Scientist: The target is the transcriptional repressor NrdR, with this sequence: MKCQICGHEETKVIDSRTTESSEAIRRRRECLKCKARFTTYERKEETPLMVVKKENLREPFDRSKIMDGLLRAVVKRQVSRQQLEDLIDDIEIELRNEFKYEVKASEIGEMVLKRLKKIDKVAYIRFASVYKDFDGPQEFVKELNKLK

The starting minibinder is: GEEEREKEKEQARKDIAMIEGNMEAIKVAYAETKAEKKEVEKVVKALEESGENKEELAKAVKEFKDLKELLKIYPEAYDFNKEWKEEKEEILQ

Backbone model:
């Protein structure tokens, strides 16, 4: 790590401790050239996931929007809220593990539909109707044909 | 204001058009599946009368049952879209 005082590119760690929250590692460093000391914090890189909609509109990933669509799709169906929470959790984990910065709304829709089909076929088709980021009516017909 | 309400109405009109497309697609799928079920039923009857191939009969019976299930699913999706369309139509009033 580069020294900000003299520009030397090598520093050594002389002390390491976790922060009180345990969300970062506090390190005390010393420049190998000028002996200047400074503190750095090592944190997990938080990469915001952006959803790309039609016409390249971008918005942050918001699980509540997906949940709202799912709740509407399961009205009067025997699908628990916990099953829906687990479904969204699995999708969110998969997306973050792929180190993506962006995902198409249509890809999220397909991930939901794939999982929902195994849970309840009526909810699956209802959700396909609600999730508007499909590329037109042909995508809805494609989802209907997947039930055959 | 008036501009926001008119934008809301325009979005509702777009939503209605999409929902009507969904409803038409479901209607077509229902009709096709119903016709396919009738054809598979004929195959099942012919195989039962011949008695020649139990494996082929089992496949036809399973296909028949799957088609019957779809004919129960499609109306649920149609009614859902119809109710959703009615909600959007209220925005236009």
């Amino acid at each position: 790590m580069k020294c900000q005082i003299c520009g030397h590119e090598e520093t050594k760690v002389i002390d390491s401790r976790t922060t009180e929250s345990s969300e970062a590692i506090r390190r005390r460093r010393e420049c190998l050239k000028c002996k200047a000391r400074f503190t750095t914090y090592e944190r997990k890189e938080e990469t915001p996931l952006m959803v790309v909609k039609k016409e390249n509109l971008r918005e942050p990933f918001d699980r509540s929007k997906i949940m709202d669509g799912l709740l509407r799709a399961v009205v009067k169906r025997q699908v628990s809220r916990q099953q829906l929470e687990d479904l969204i959790d699995d999708i969110e984990i998969e997306l973050r593990n792929e180190f993506k910065y962006e995902v198409k709304a249509s890809e999220i829709g397909e991930m939901v539909l794939k999982r929902l089909k195994k849970i309840d076929k009526v909810a699956y088709i209802r959700f396909a109707s609600v999730y508007k980021d499909f590329d037109g009516p042909q995508e809805f017909v494609k989802e209907l044909n997947k039930l055959k | 204001g008036e501009e926001e309400r008119e934008k809301e109405k325009e979005q509702a009109r777009k939503d209605i058009a999409m929902i009507e497309g969904n409803m038409e697609a479901i209607k077509v799928a229902y009709a096709e599946t119903k016709a396919e079920k009738k054809e598979v039923e004929k195959v099942v009857k012919a195989l039962e009368e011949s008695g020649e191939n139990k494996e082929e009969l089992a496949k036809a019976v399973k296909e028949f049952k799957d088609l019957k299930e779809l004919l129960k699913i499609y109306p649920e999706a149609y009614d859902f879209n119809k109710e959703w369309k009615e909600e959007k139509e209220e925005i236009l009033q």

Every structure here, and every verdict on binding, is computed rather than measured.

Following I73V/W84Y, how does the binder compare with the starting design?

Colleague: It is predicted to bind better. Both mutations lie in the binder's second helix. Val73 rests against the target's Lys121 and Val122, as isoleucine does, while Tyr84 keeps tryptophan's contacts with target Arg72 and Val130 but lets go of Ser129. Smaller side chains may fit more comfortably, though neither mutation can be credited alone. This candidate becomes the template, the best design so far, on which new mutations are made.

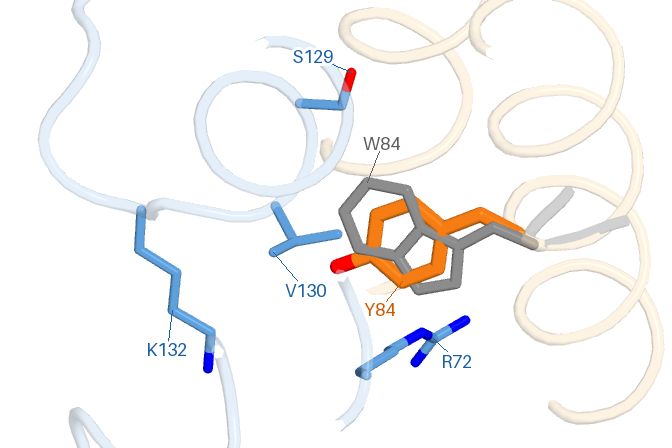
W84Y is shown near target Arg72, Ser129 and Val130, with the old side chain gray, the new one orange and target residues blue. The close-ups each come from a single predicted structure, whose polar contacts are dashed; only those that persist from model to model count as bonds in the text.

Scientist: Briefly, what does I26K/E87A do to binding?

Colleague: It severely impairs predicted binding, so the template stays. In the template, first-helix Ile26 lies against target Phe140 and Leu144, and second-helix Glu87 forms a salt bridge with target Arg72. The candidate cannot be placed reliably, so its contacts are unknown. A charged lysine facing that hydrophobic patch is a plausible cause.

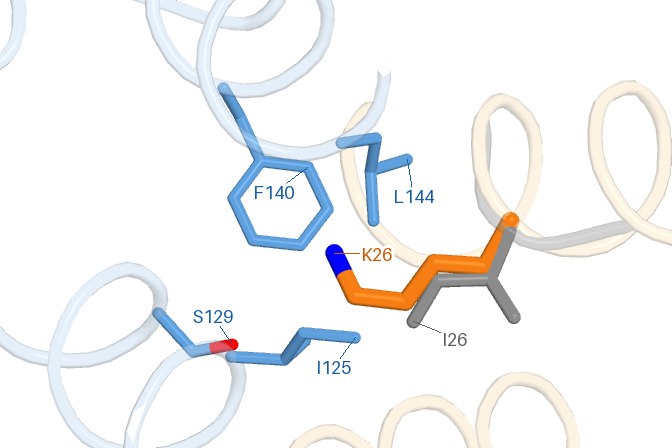
I26K is overlaid on the template's pose, near target Phe140 and Leu144.

Scientist: Is binding impaired, preserved or enhanced by F80Q?

Colleague: Impaired, in the prediction, and the mutation is dropped. The binder's Phe80, on the second helix, nestles against target Arg72, Arg126 and Val130. Glutamine instead hydrogen-bonds to the backbone of target Val75. The binder shifts, gaining some first-helix packing but losing, among other contacts, its Glu76 salt bridge to target Arg126 and its Asn81 hydrogen bond to target Ser129. The ring probably helps seat the helix.

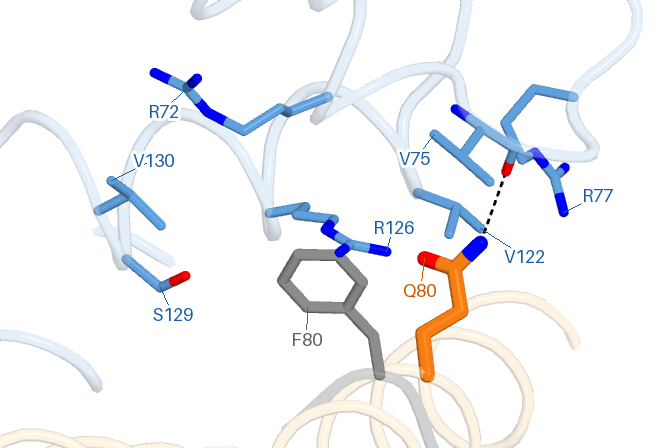
F80Q is shown with target Arg72, Val75, Arg126 and Val130.

Scientist: Is binding lower or higher after E87P?

Colleague: Neither; it is computed to be essentially the same, and the template is unchanged. Proline gives up the salt bridge to target Arg72, and binder Tyr84 loses touch with that arginine too. The bridge therefore seems dispensable, which points toward I26K as the problem in the earlier pair.

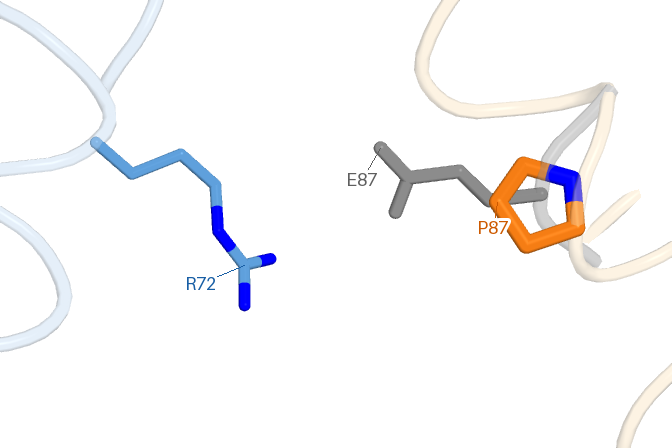
E87P is shown beside target Arg72.

Scientist: Imagine a candidate that differs from the template only by A25K/E36Q. How would its affinity compare?

Colleague: Its expected affinity is much lower, so neither mutation is kept. On the binder's first helix, Ala25 sits against target Phe140. Lysine reaches instead to target Phe134, Gly136 and Pro137, hydrogen-bonding to the Phe134 backbone, while Gln36 loses glutamate's faint contact with target Lys148. The binder moves, parting its Asn22 from target Phe140 and its Ile26 from target Leu144. There may be too little room for lysine.

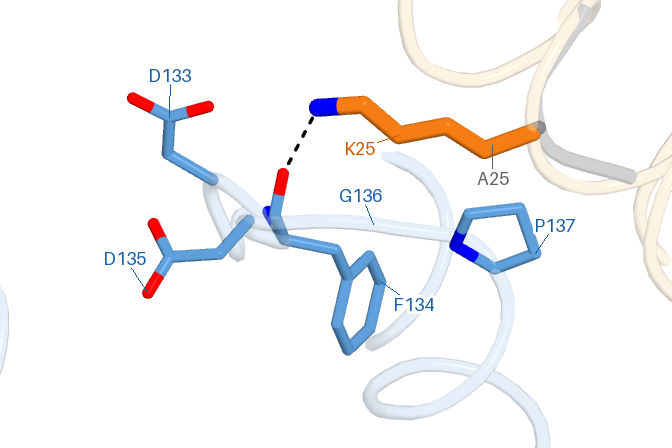
A25K is shown near target Phe134, Gly136 and Pro137, with the old binder overlaid on the new pose.

Scientist: Following A25G, how does the binder compare with the template?

Colleague: It is predicted to bind far better, and becomes the template. Glycine gives up alanine's packing against target Phe140 and only grazes Pro137, Val141 and Leu144. Its neighbours gain, though: binder Met18 meets target Asp133, Glu24 meets target Pro137, and Val28 meets target Val141. Glycine usually costs helix stability, but here removing a methyl group seems to let the helix settle closer.

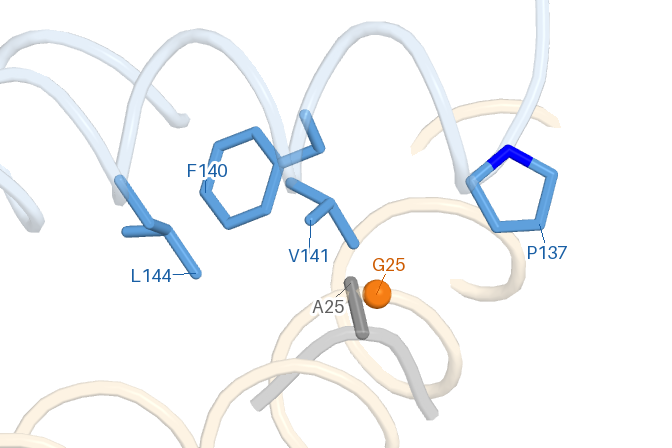
A25G is shown with target Pro137, Phe140, Val141 and Leu144.

Scientist: In short, how does G21N/V28I affect binding?

Colleague: It has no appreciable predicted effect, so the template stands. On the first helix, Gly21 only brushes target Pro137, whereas asparagine lies against both Gly136 and Pro137. Ile28 covers target Val141, as valine does. Binder Asn22 also gains a hydrogen bond to the backbone of target Ser129, yet these additions bring no net benefit.

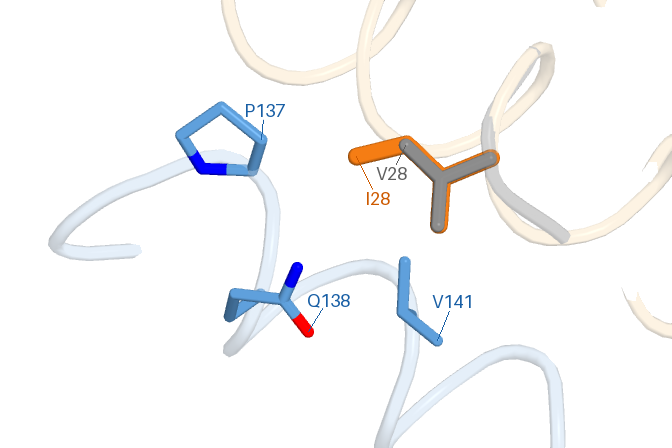
V28I is shown with target Pro137, Gln138 and Val141.

Scientist: Does E24K impair, preserve or enhance binding?

Colleague: It preserves modelled binding, and the template keeps Glu24. Either side chain leans from the first helix onto target Pro137. Since reversing the charge matters so little, that contact probably relies on the hydrocarbon stem they share.

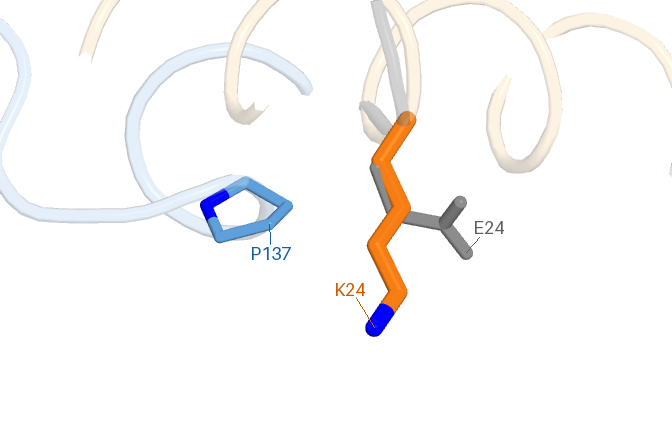
E24K is shown beside target Pro137.

Scientist: Is binding lower or higher after M18K/I26L?

Colleague: Much lower, by prediction, and the candidate is set aside. The template's Met18 touches target Asp133 and its Ile26 touches target Phe140, but no dependable arrangement emerges for the candidate. Lysine might seem to suit an aspartate, and leucine is a mild replacement, so the contacts leave this unexplained. Both poorly faring pairs that alter Ile26 carry another mutation, which makes its importance only a suspicion.

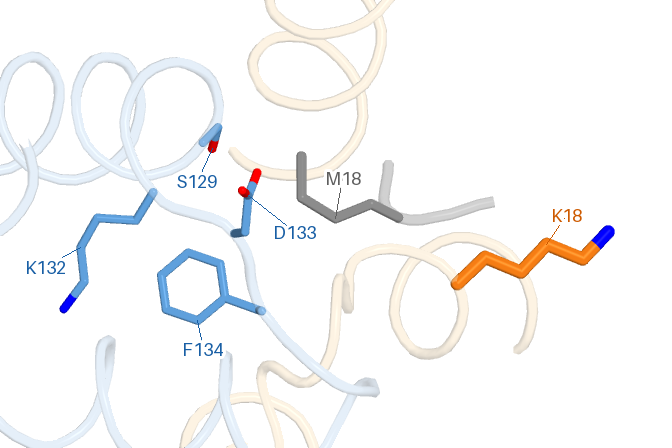
M18K is overlaid on the template's pose, near target Lys132, Asp133 and Phe134.

Scientist: Suppose the template changes only by M18L/G21L. How would its affinity compare?

Colleague: Its computed affinity is lower, so both mutations are dropped. Leu18 keeps methionine's contact with target Asp133. Leu21 extends glycine's light touch into packing against target Gly136 and Pro137, and binder Asn22 again bonds to the target's Ser129 backbone. These contacts do not account for the decline.

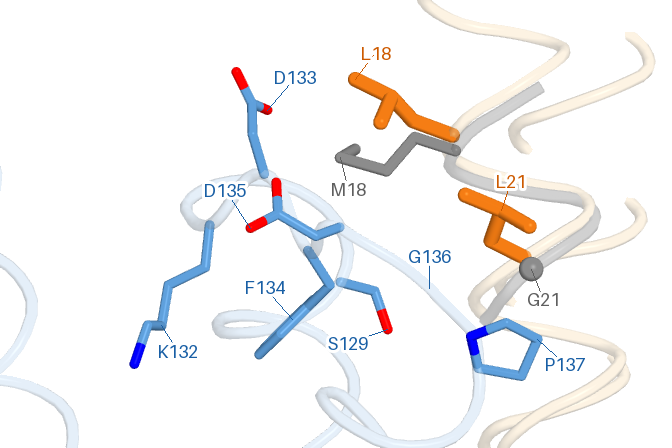
M18L/G21L is shown with target Asp133, Gly136 and Pro137.

Scientist: With E32N, how does the binder compare with the template?

Colleague: It is predicted to bind far worse, and Glu32 stays. That first-helix glutamate only skims target Val141, yet with asparagine the binder has no reliable placement. So slight a contact explains little. Asparagine's poor helix-forming tendency is one possible reason.

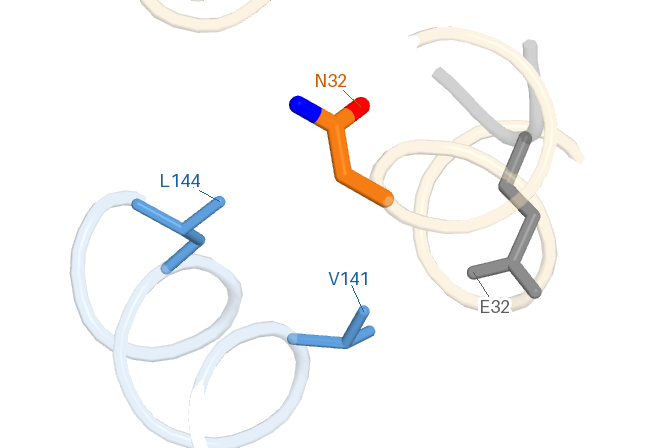
E32N is overlaid on the template's pose, near target Val141 and Leu144.

Scientist: Briefly, what about E32Q/Y84H and binding?

Colleague: No real change is predicted, and the template remains. Gln32 skims target Val141, as glutamate does, and also Asn145. His84 keeps tyrosine's packing against target Arg72 and Val130, and binder Asn22 picks up its bond to target Ser129. Glutamine is uncharged but suits helices, so the trouble with asparagine at 32 is more likely its shape or backbone preference than the missing charge.

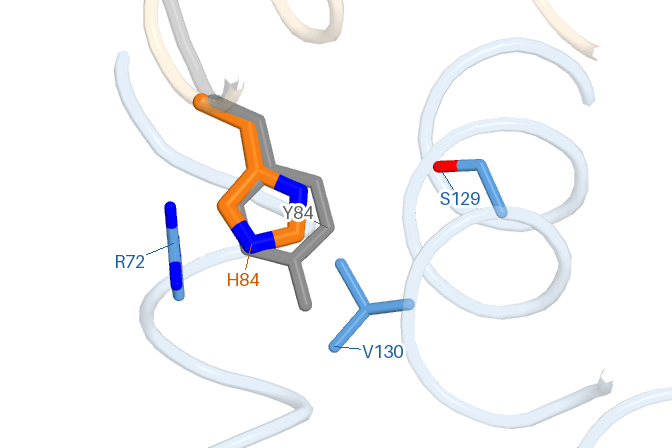
Y84H is shown with target Arg72, Ser129 and Val130.

Scientist: Is binding enhanced, preserved or impaired by A29L/L67V?

Colleague: Greatly impaired, according to the prediction, so neither is adopted. First-helix Ala29 sits on target Leu144, and leucine reaches Val141 as well. Second-helix Val67 loses leucine's contact with target Lys148. Binder Glu69 gains a salt bridge to target Lys121, but the binder's Met18, Glu24 and Val28 lose the contacts that came with A25G. Bulk at 29 may prop the helix away, although L67V could contribute.

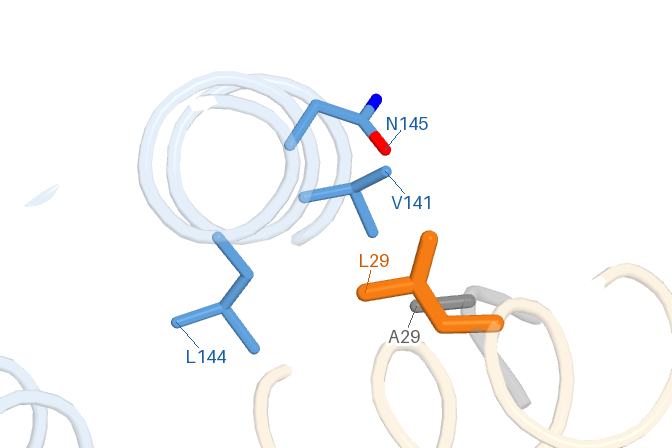
A29L is shown with target Val141, Leu144 and Asn145.

Scientist: Is binding higher or lower after E76D?

Colleague: Neither; predicted binding is about the same, and the template keeps Glu76. On the second helix, either acid rests on target Val122 and forms a salt bridge with Arg126. Binder Met18 and Phe80 add contacts with target Phe134 and Ser129, respectively, to no evident advantage. With the charge retained, a shorter side chain appears acceptable.

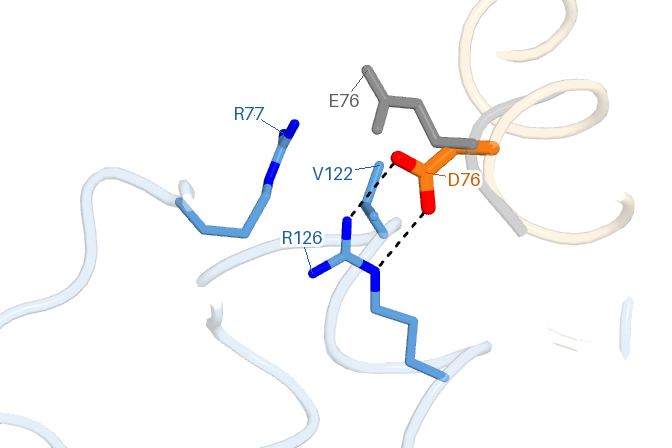
E76D is shown with target Arg77, Val122 and Arg126.

Scientist: Picture the template with only V73L. How would its affinity compare?

Colleague: Its modelled affinity is far lower, so Val73 stays. Valine fits against target Lys121 and Val122, while leucine keeps Lys121 and trades Val122 for Ile125. Over on the binder's first helix, Met18, Glu24 and Val28 again lose their contacts. Isoleucine, the same size as leucine, makes the same contacts as valine in the starting design, so branching close to the backbone may be what this spot needs.

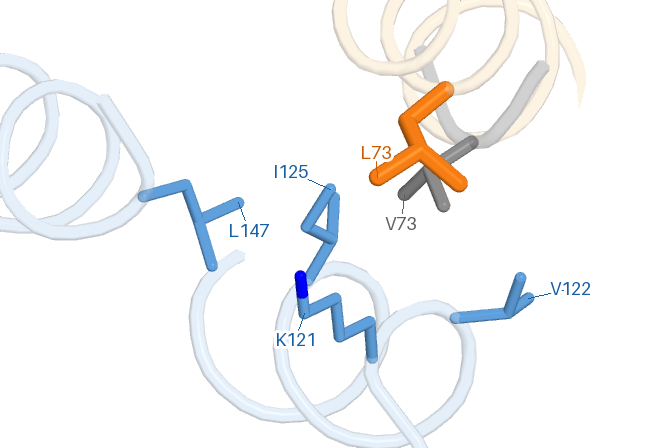
V73L is shown with target Lys121, Val122 and Ile125.

Scientist: Following A29D/Y74F, how does binding compare with the template's?

Colleague: It is predicted to be far worse, and the template holds. The binder's Ala29 and second-helix Tyr74 both lie against target Leu144, with Tyr74 also meeting target Ile125. The candidate yields no trustworthy pose. An aspartate against a hydrophobic surface is likely to be costly, but losing the tyrosine hydroxyl may matter too.

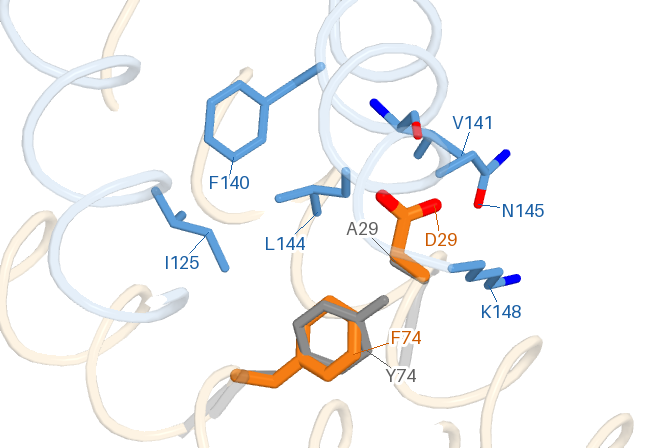
A29D/Y74F is overlaid on the template's pose, near target Ile125, Val141 and Leu144.

Scientist: In brief, what does V28I/D66L do to binding?

Colleague: It improves predicted binding, and this candidate becomes the template. Ile28 keeps valine's contact with target Val141. On the second helix, Asp66 has no lasting target contact, whereas leucine lies against target Lys148, whose long side chain offers a hydrocarbon surface. Binder Glu69 also gains packing and a salt bridge with target Lys121. Since V28I brings no gain alongside G21N, D66L is the likelier contributor, though it is never tested alone.

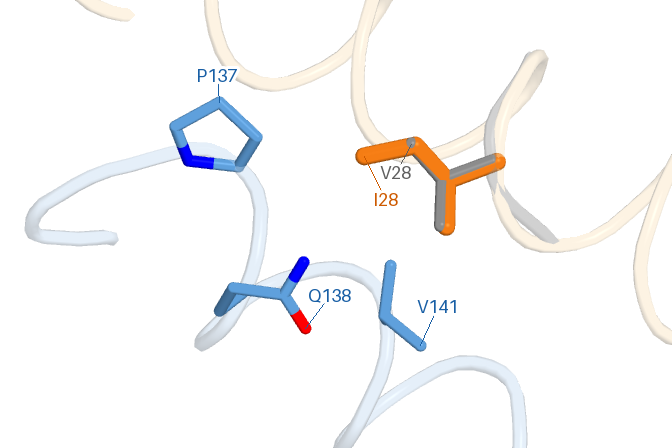
V28I is shown near target Pro137, Gln138 and Val141.

Scientist: Does L66Y/Y84E enhance, impair or preserve binding?

Colleague: It sharply impairs computed binding, so neither mutation is kept. Tyr66 retains the contact with target Lys148 and adds Lys121 and Leu147, including a hydrogen bond to the Leu147 backbone, but binder Glu69 loses its hold on target Lys121. Glu84 exchanges ring packing against target Arg72 and Val130 for a salt bridge to Arg72. Tryptophan, tyrosine and histidine all cover that surface, so losing the ring may be the cost, though crowding by Tyr66 is also possible.

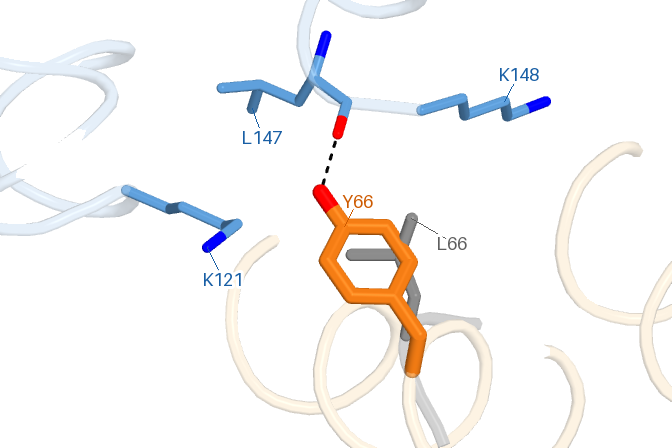
L66Y is shown with target Lys121, Leu147 and Lys148.

Scientist: Which design is best overall?

Colleague: The template carrying A25G/V28I/D66L/I73V/W84Y. It is predicted to bind far better than the starting design, with a confidently modelled interface. Its sequence is: GEEEREKEKEQARKDIAMIEGNMEGIKIAYAETKAEKKEVEKVVKALEESGENKEELAKAVKEFKLLKELLKVYPEAYDFNKEYKEEKEEILQ

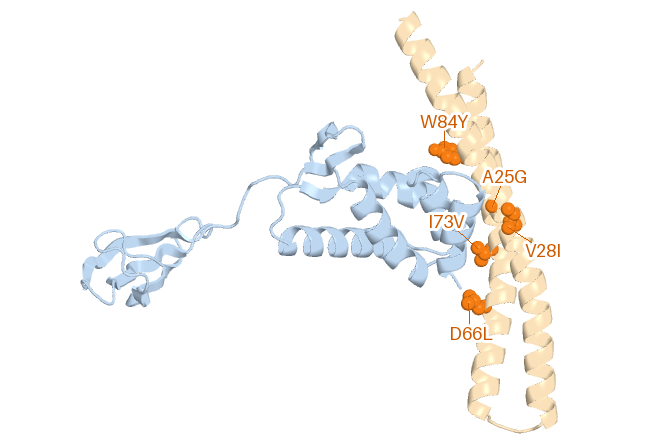
The whole final complex is shown with the target pale blue, the binder pale orange and the side chains that differ from the start as orange spheres.

Scientist: What does this target want from a binder?

Colleague: The predictions favor a first helix lying close against target Pro137, Phe140, Val141 and Leu144. Glycine at binder position 25 is the clearest single gain. Around it, the binder uses a small Ala29 and hydrophobic Ile26 and Ile28, supported by Met18 and Asn22, while Thr33 and Glu36 make polar contacts with target Lys148.

On the second helix, they favor valine at 73 against target Lys121 and Val122, and rings at 80 and probably 84 against target Arg72 and Val130. Binder Leu66 and Leu70 pack against target Lys148, and Tyr74 and Ala77 against target Ile125. Either acid at binder position 76 pairs with target Arg126, and Asn81 hydrogen-bonds to target Ser129. The binder's charges at 24 and 87 appear negotiable.

The predictions disfavor leucine at binder position 73, glutamine at 80 and asparagine at 32. Paired mutations also caution, less directly, against bulk or charge at 25 and 29, replacing Ile26, and an acid at 84. Extra contacts alone do not ensure better predicted binding; the favored side chains seem to be those that let both helices sit against the target together.